The target is an AraC effector-binding domain-containing protein from Donghicola.

Target sequence: MSDVTITEKPAMTLVGMHHRGPYPEMGGVYQKVAGIISEQGLWPQIQGAIGAAWDNPDLVAAADLRSFAGFHVADDFDAPEGLDLLHLQGGEHAELLHIGPYEGLRSVYGYLMGDWFPKSGRQHADAPTYEVYLNDPTTTAPADLKTLICAPLAA

Starting binder sequence: DEEDEEEDLYELRMMKVLFMFYAYRHGFSKEAVERIMKTFERYLESGETDDVYEDARKEYEKAKKQ

Structure prediction before any mutation:
């Protein structure tokens, strides 16, 4: 597990679908989003996968968890029917790089939210925490996968 | 239990979606991508996750040579 760093991040636009329910169900939501992108021939306009989550699963019942299964697009992207846009604010974020299989992400979130934030003197902004899938699993062994967890900080 | 089963399937579904994204980004045909996706669908149906990465990568390499 790498150290938490604080970085200035640009604003971003995601295309995808909102989800209410257990976070593992986002895999199925991503499949639906990917289906629409495929049908519309939009993959050349996708810059990467970014999933967002608003709620701490230790504090909110699983059925009420809010998430967004998203892909990064240009700010002027015109979303097709069936998909929504989500705008992520720029500004300071706490970042934590996870190296390893995606099943390890839950522990990374747990450390960030349950250990780092309480000791940091910083507060989470009223905006989702998001995960950026950084490298290509078609050419990267699971032990070398990189996922960046980004939590927006309140001013 | 059901919650553990959903967590196990999350990684497989995310891997499937990311293979789809990267295959299309690398210029694979719809037919080639569908063959790669069938590999993931077999594992999703069976509930087994062992060797899915190796099988999917093998199918990806076959499609790349098309």

Structures and outcomes here are all computed, and the verdict on each variant rests on predicted interfaces, not on measured affinities.

The first round places tyrosine in place of His26, late in the binder's first helix, where the histidine only grazes Asp136 and Thr138 in a loop of the target. With this replacement, the target is predicted to be engaged far worse than by the working design, which therefore stays as it is. Tyr26 keeps only a marginal touch on Asp136, while Glu11 of the binder loses its hydrogen bond to the backbone of the target's Glu103. The larger ring finds no new partner, but the contacts hardly account for so large a drop.

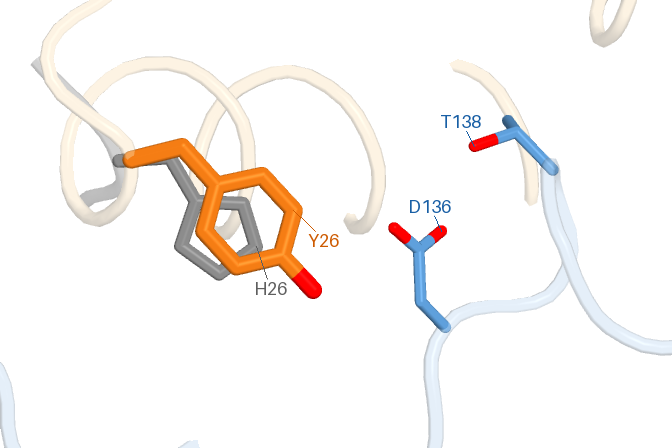
Tyrosine in place of His26, with the old side chain in gray, the new one in orange and the target's Asp136 and Thr138 in blue. Each close-up shows one of several predicted models, with close polar atoms joined by dashes; the text goes by what most predictions agree on, which may be fewer bonds.

The next round turns to the binder's third helix, with histidine in place of Tyr53, whose ring rests against the target's Pro142. The variant is computed to be a much weaker binder than the working design and is set aside. His53 touches Ala141 and Pro142 and hydrogen-bonds to the backbone of Pro137 and Thr140, so the local contacts look richer, not poorer. Losses at Tyr10 and Glu11 on the first helix may contribute, but the contacts leave the result largely unexplained.

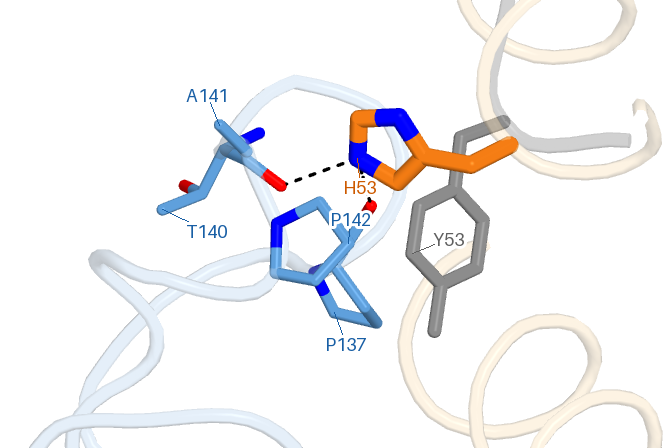
Histidine in place of Tyr53, shown with the target's Pro137, Thr140, Ala141 and Pro142.

Glutamine in place of Tyr22 follows. On the first helix, Tyr22 lies against the target's loop residues Asp136 and Pro137. With glutamine there, binding to the target is presumably maintained, and the working design is kept unchanged. Gln22 still touches Asp136 and exchanges Pro137 for Thr138, while Arg57 of the binder also reaches Thr138. A polar side chain can plausibly sit beside this polar stretch of loop, which may offset the lost ring.

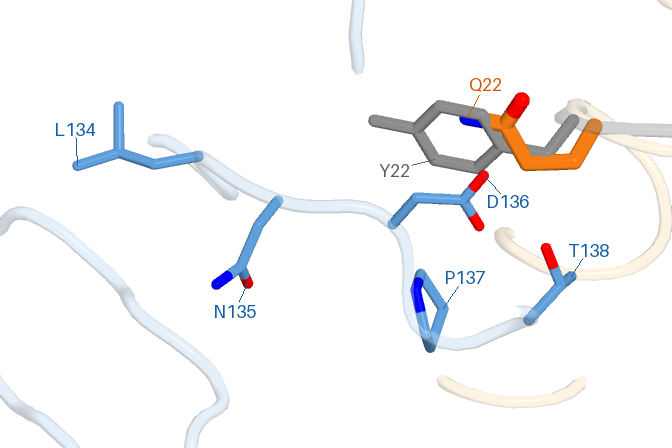
Glutamine in place of Tyr22, shown with the target's Leu134, Asn135, Asp136, Pro137 and Thr138.

Asparagine in place of Tyr60 tests another third-helix position, where the tyrosine covers the target's Thr138. By the model's reckoning, the variant is a weaker binder than the working design, which stands. Asn60 still meets Thr138, but as a much smaller side chain it probably covers less of it. Glu11 also loses its contacts with the target's Tyr102 and the backbone of Glu103.

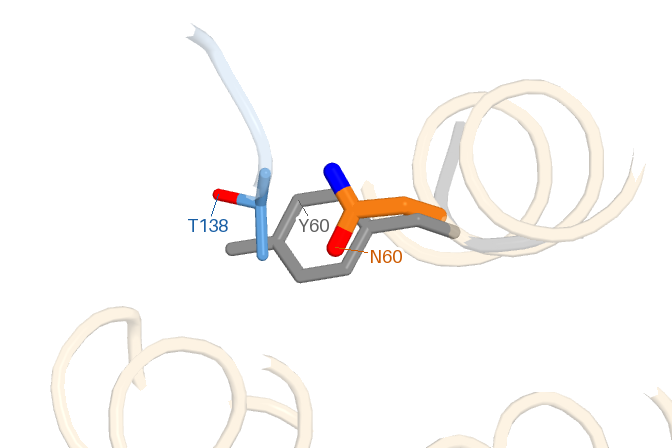
Asparagine in place of Tyr60, shown with the target's Thr138.

The following round puts arginine in place of Met14, a first-helix residue that contacts the target's Tyr30 and Tyr133. With the working design as the baseline, this replacement keeps predicted affinity for the target about where it was, and it is not carried forward. Arg14 forms a salt bridge with the target's Glu131, hydrogen-bonds to Tyr133 and reaches Tyr102 and Leu105, but gives up Tyr30. The new charge pairing may simply balance what is lost, including Tyr10's hydrogen bond to Glu131.

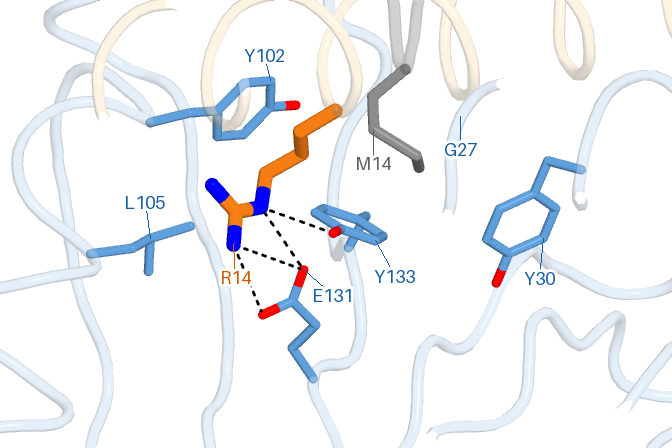
Arginine in place of Met14, shown with the target's Gly27, Tyr30, Tyr102, Leu105, Glu131 and Tyr133.

At position 13 of the first helix, glutamate is tried in place of Arg13, which lies over the target's Gly27 and Gln31. With the replacement, the target is predicted to be engaged better than by the working design, and glutamate is carried forward. The Glu13 side chain hydrogen-bonds to the backbone of the target's Gly28, the binder's own backbone at this position bonds to Gln31, and the contact with Gly27 remains. The likely gain is a polar partner for backbone that the glycine-rich segment leaves uncovered.

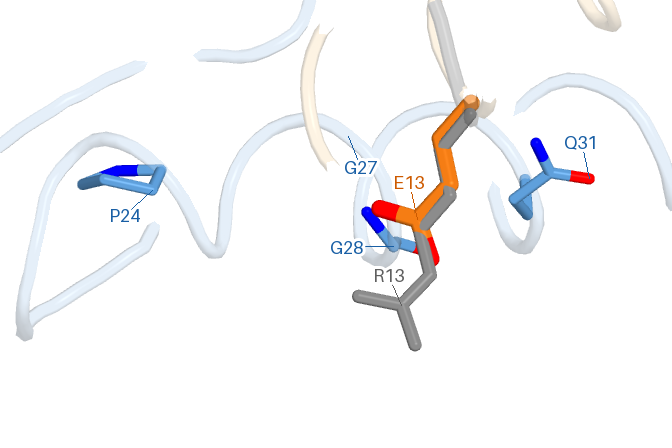
Glutamate in place of Arg13, shown with the target's Pro24, Gly27, Gly28 and Gln31.

With Glu13 in the working design, leucine takes the place of Met14, which still sits against the target's Tyr30 and Tyr133. The variant is computed to be a weaker binder than the working design, and methionine is retained. Leu14 meets Tyr102 and Tyr133 but no longer Tyr30. Leucine is shorter than methionine, and this may cost it the reach to Tyr30.

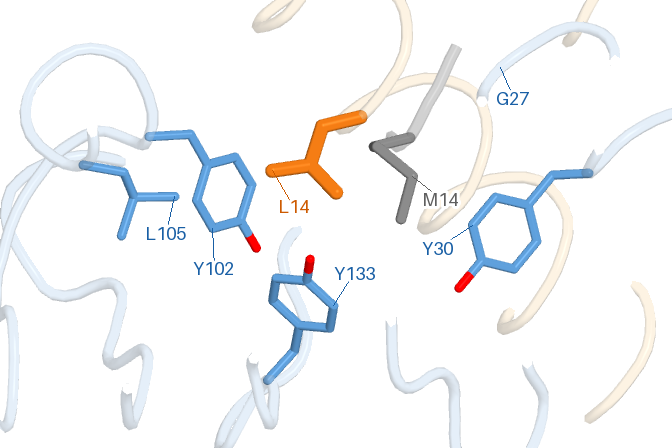
Leucine in place of Met14, shown with the target's Gly27, Tyr30, Tyr102, Leu105 and Tyr133.

Glutamine in place of Tyr22 is then repeated in the new background, where the tyrosine contacts the target's Asn135, Asp136 and Pro137. Binding to the target is presumably reduced, and Tyr22 stays. Gln22 again touches Asp136 and Thr138, but this time Glu13 loses its hydrogen bonds to the target's Gly28 and Gln31. The same replacement was neutral before, so its cost seems to depend on the surrounding design.

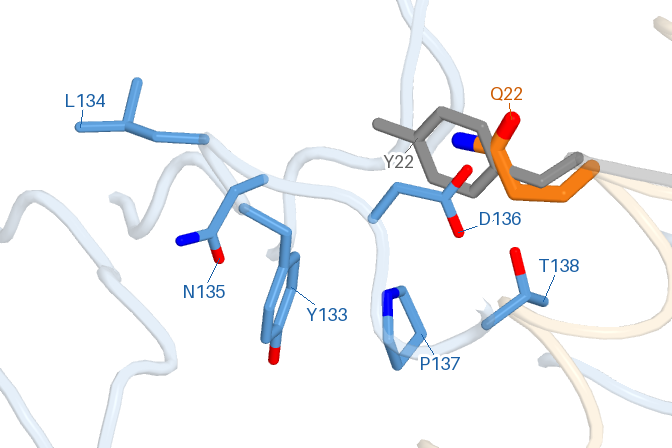
Glutamine in place of Tyr22 in the Glu13 background, shown with the target's Tyr133, Leu134, Asn135, Asp136, Pro137 and Thr138.

Tryptophan in place of Tyr10 comes next. Tyr10, on the first helix, contacts the target's Pro24, Met26 and Gly27 and hydrogen-bonds to Glu131 and Tyr133. By the model's reckoning, the variant is a weaker binder than the working design, which is unchanged. Trp10 keeps Pro24 and Met26 but loses Gly27 and both hydrogen bonds. Its larger ring system may fit poorly in this space.

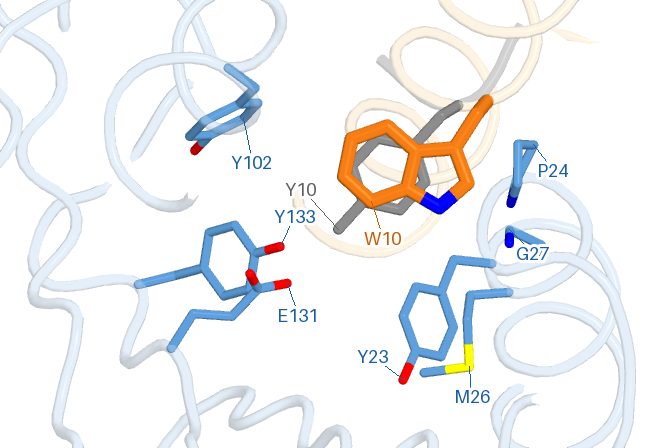
Tryptophan in place of Tyr10, shown with the target's Tyr23, Pro24, Met26, Gly27, Tyr102, Glu131 and Tyr133.

Near the start of the first helix, aspartate is placed in place of Glu7, which forms a salt bridge with the target's Arg106. With the working design as the baseline, this replacement raises predicted affinity for the target, and aspartate is carried forward. Asp7 keeps the salt bridge and also touches Glu103, while the binder's Glu6 gains a salt bridge with Arg106 and Glu3 comes into contact with it. The shorter acid may leave room for its neighbors to share the positive charge.

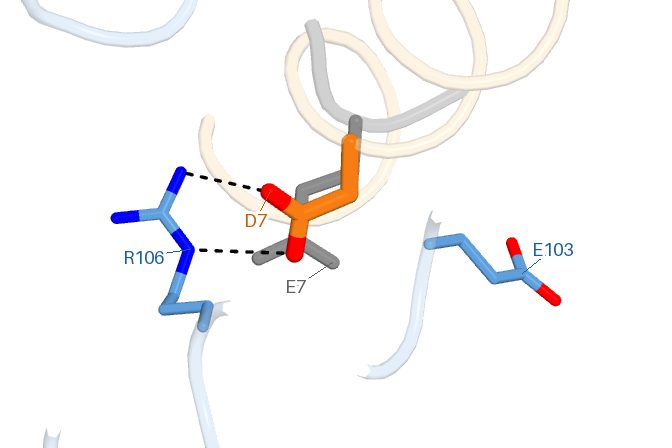
Aspartate in place of Glu7, shown with the target's Glu103 and Arg106.

Leucine in place of Val17 enlarges a first-helix side chain that contacts the target's Tyr30, Gln31 and Phe71. With leucine there, the target is predicted to be engaged worse than by the working design, and valine is kept. Leu17 retains only Tyr30, and Tyr10 shifts from Pro24 and Gly27 to Tyr102 and Leu105. The extra bulk is probably hard to accommodate.

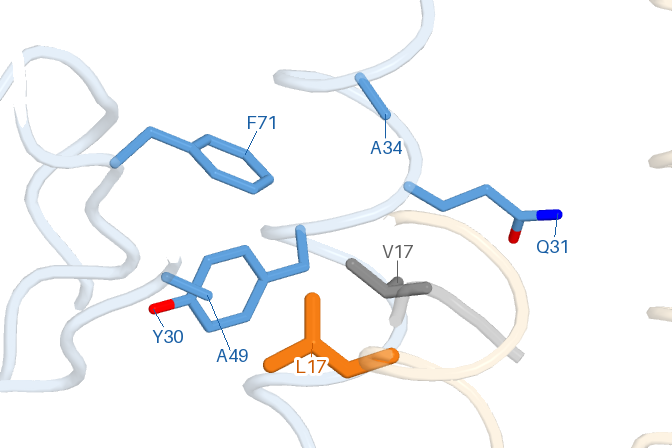
Leucine in place of Val17, shown with the target's Tyr30, Gln31, Ala34, Ala49 and Phe71.

The next round sets glutamate in place of Lys16, whose first-helix side chain lies along the target's Gln31 and hydrogen-bonds to it. The variant is computed to be a weaker binder than the working design, so lysine remains. Glu16 keeps the hydrogen bond but not the broader contact, perhaps because it is shorter. That is a small change, and the contacts explain the outcome only in part.

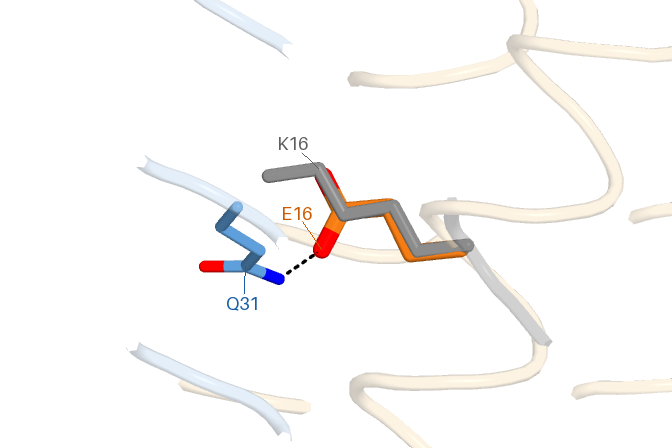
Glutamate in place of Lys16, shown with the target's Gln31.

Position 22 returns with asparagine in place of Tyr22, which here covers the target's Asp136 and Pro137. Binding to the target is presumably reduced, and the tyrosine is kept again. Asn22 hydrogen-bonds to Asp136 but no longer reaches Pro137, and Glu13 loses its bond to the backbone of Gly28. One polar contact probably does not replace the surface covered by an aromatic ring.

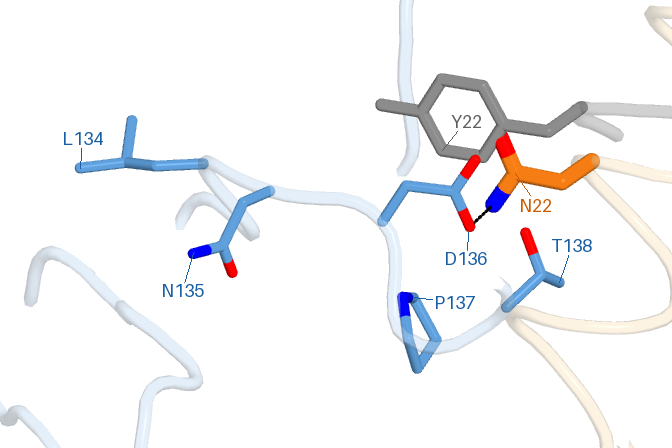
Asparagine in place of Tyr22, shown with the target's Leu134, Asn135, Asp136, Pro137 and Thr138.

Threonine in place of Glu13 then revisits the residue that touches the target's Gly27, with a side-chain hydrogen bond to the backbone of Gly28 and a backbone one to Gln31. By the model's reckoning, the variant is a weaker binder than the working design, and glutamate is retained. Thr13 still touches Gly27, but both hydrogen bonds are gone. Threonine is probably too short to replace glutamate here.

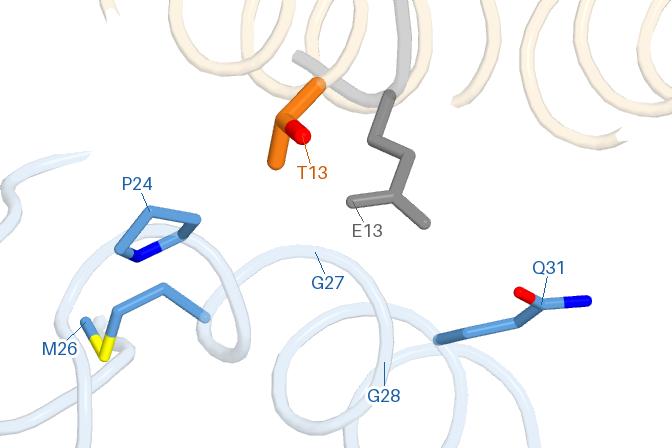
Threonine in place of Glu13, shown with the target's Pro24, Met26, Gly27, Gly28 and Gln31.

Methionine in place of Phe21 exchanges one hydrophobic first-helix residue for another, at a site in contact with the target's Trp43, Ile46 and Gly48. With the working design as the baseline, the replacement keeps predicted affinity for the target about level, and phenylalanine stays. Met21 holds all three contacts and adds Phe71, while contacts elsewhere, such as Lys16's hydrogen bond to Gln31, are lost. The pocket seems to ask for hydrophobic bulk more than for an aromatic ring.

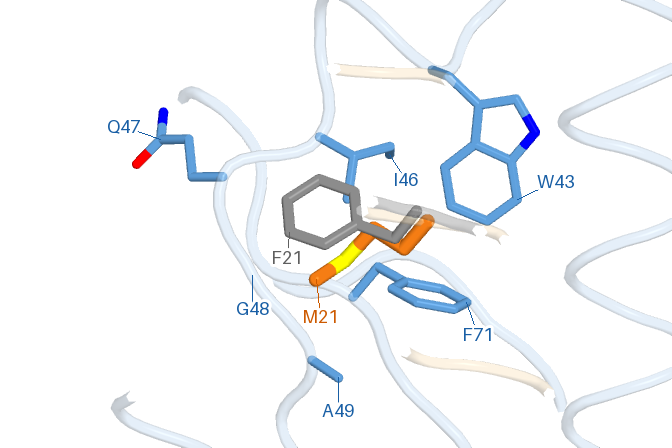
Methionine in place of Phe21, shown with the target's Trp43, Ile46, Gln47, Gly48, Ala49 and Phe71.

Phenylalanine in place of Tyr10 removes a single hydroxyl from a residue that contacts the target's Pro24 and Gly27 and hydrogen-bonds to Glu131 and Tyr133. With phenylalanine there, the target is predicted to be engaged better than by the working design, and the replacement is carried forward. Phe10 gives up both hydrogen bonds, keeps Pro24 and gains Tyr102 and Leu105. A fully nonpolar ring probably suits these neighbors better.

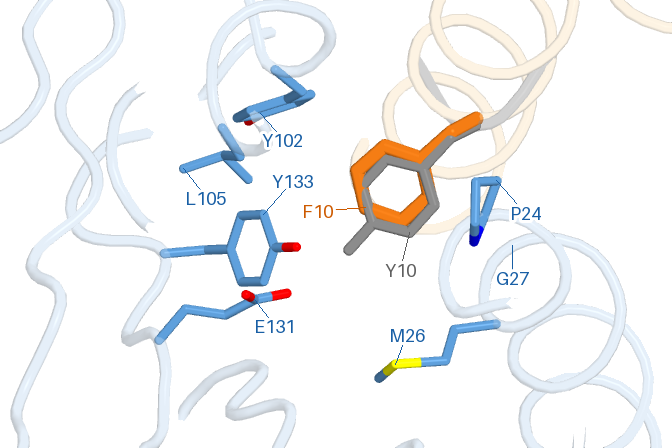
Phenylalanine in place of Tyr10, shown with the target's Pro24, Met26, Gly27, Tyr102, Leu105, Glu131 and Tyr133.

Glutamate in place of Tyr24 is tried toward the end of the first helix, where the tyrosine lies on the target's Trp43. The variant is computed to be a much weaker binder than the working design and is not adopted. Glu24 touches Trp43 and Pro44, but a charged side chain is likely a poor match for this largely nonpolar surface. Contacts with Arg106 also weaken at the other end of the helix.

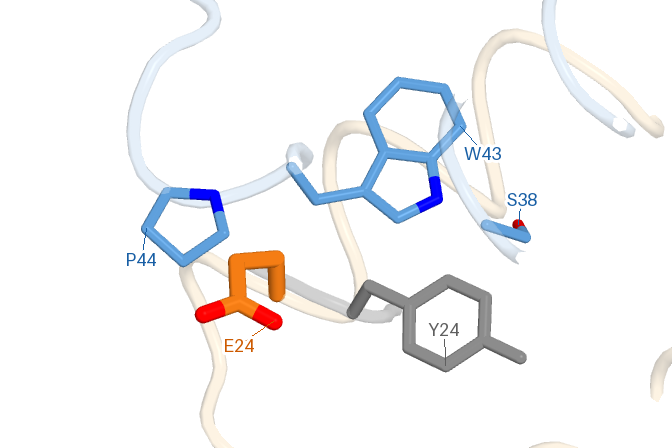
Glutamate in place of Tyr24, shown with the target's Ser38, Trp43 and Pro44.

Phenylalanine in place of His26 returns to the histidine that lies loosely beside the target's Asp136 and Thr138. Binding to the target is presumably much reduced, and the histidine stays. Phe26 makes no lasting contact with the target, and a nonpolar ring has little to gain beside these polar residues. As with tyrosine, the contacts do not explain the size of the loss.

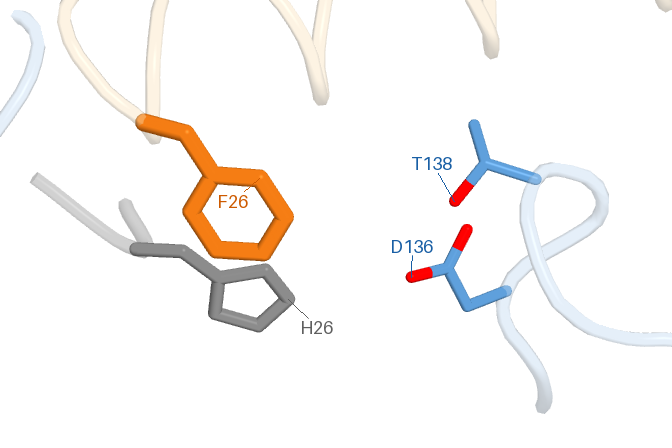
Phenylalanine in place of His26, shown with the target's Asp136 and Thr138.

The best design overall therefore carries glutamate at position 13, aspartate at position 7 and phenylalanine at position 10, and is predicted to bind far better than the starting design.

Final binder sequence: DEEDEEDDLFELEMMKVLFMFYAYRHGFSKEAVERIMKTFERYLESGETDDVYEDARKEYEKAKKQ

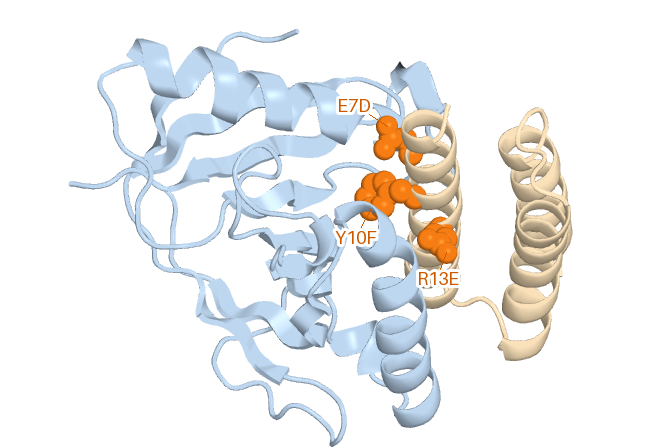
The whole final complex, with the target in pale blue, the binder in pale orange and the side chains that differ from the start as orange spheres.

Taken together, the predictions favor a binder whose first helix carries most of the interface. Its opening turns need acidic side chains around the target's Arg106, with aspartate preferred to glutamate at position 7. Position 10 favors a nonpolar ring of moderate size against Pro24, Tyr102 and Leu105: phenylalanine is preferred to tyrosine, and tryptophan fares worse than tyrosine. Position 13 favors glutamate, which can bond to the backbone of Gly28, over both arginine and threonine. Position 14 favors a long side chain; arginine matches methionine in the starting design, whereas leucine falls short in a later one. Position 17 favors compact valine, and position 16 favors lysine, though the reason there is less clear.

Farther along, the surface around Trp43 calls for hydrophobic bulk at position 21, where phenylalanine and methionine are about equal, and for tyrosine, not a negative charge, at position 24. Tyrosine at position 22 is the safer choice beside Asp136 and Pro137, although glutamine is tolerated in the starting design. On the third helix, tyrosines at positions 53 and 60 are favored over the smaller polar residues tried. What to avoid, then, is added bulk at positions 10 and 17, loss of the acid at position 13, charge against Trp43, and tyrosine or phenylalanine at position 26, where histidine is strongly preferred for reasons the contacts do not reveal.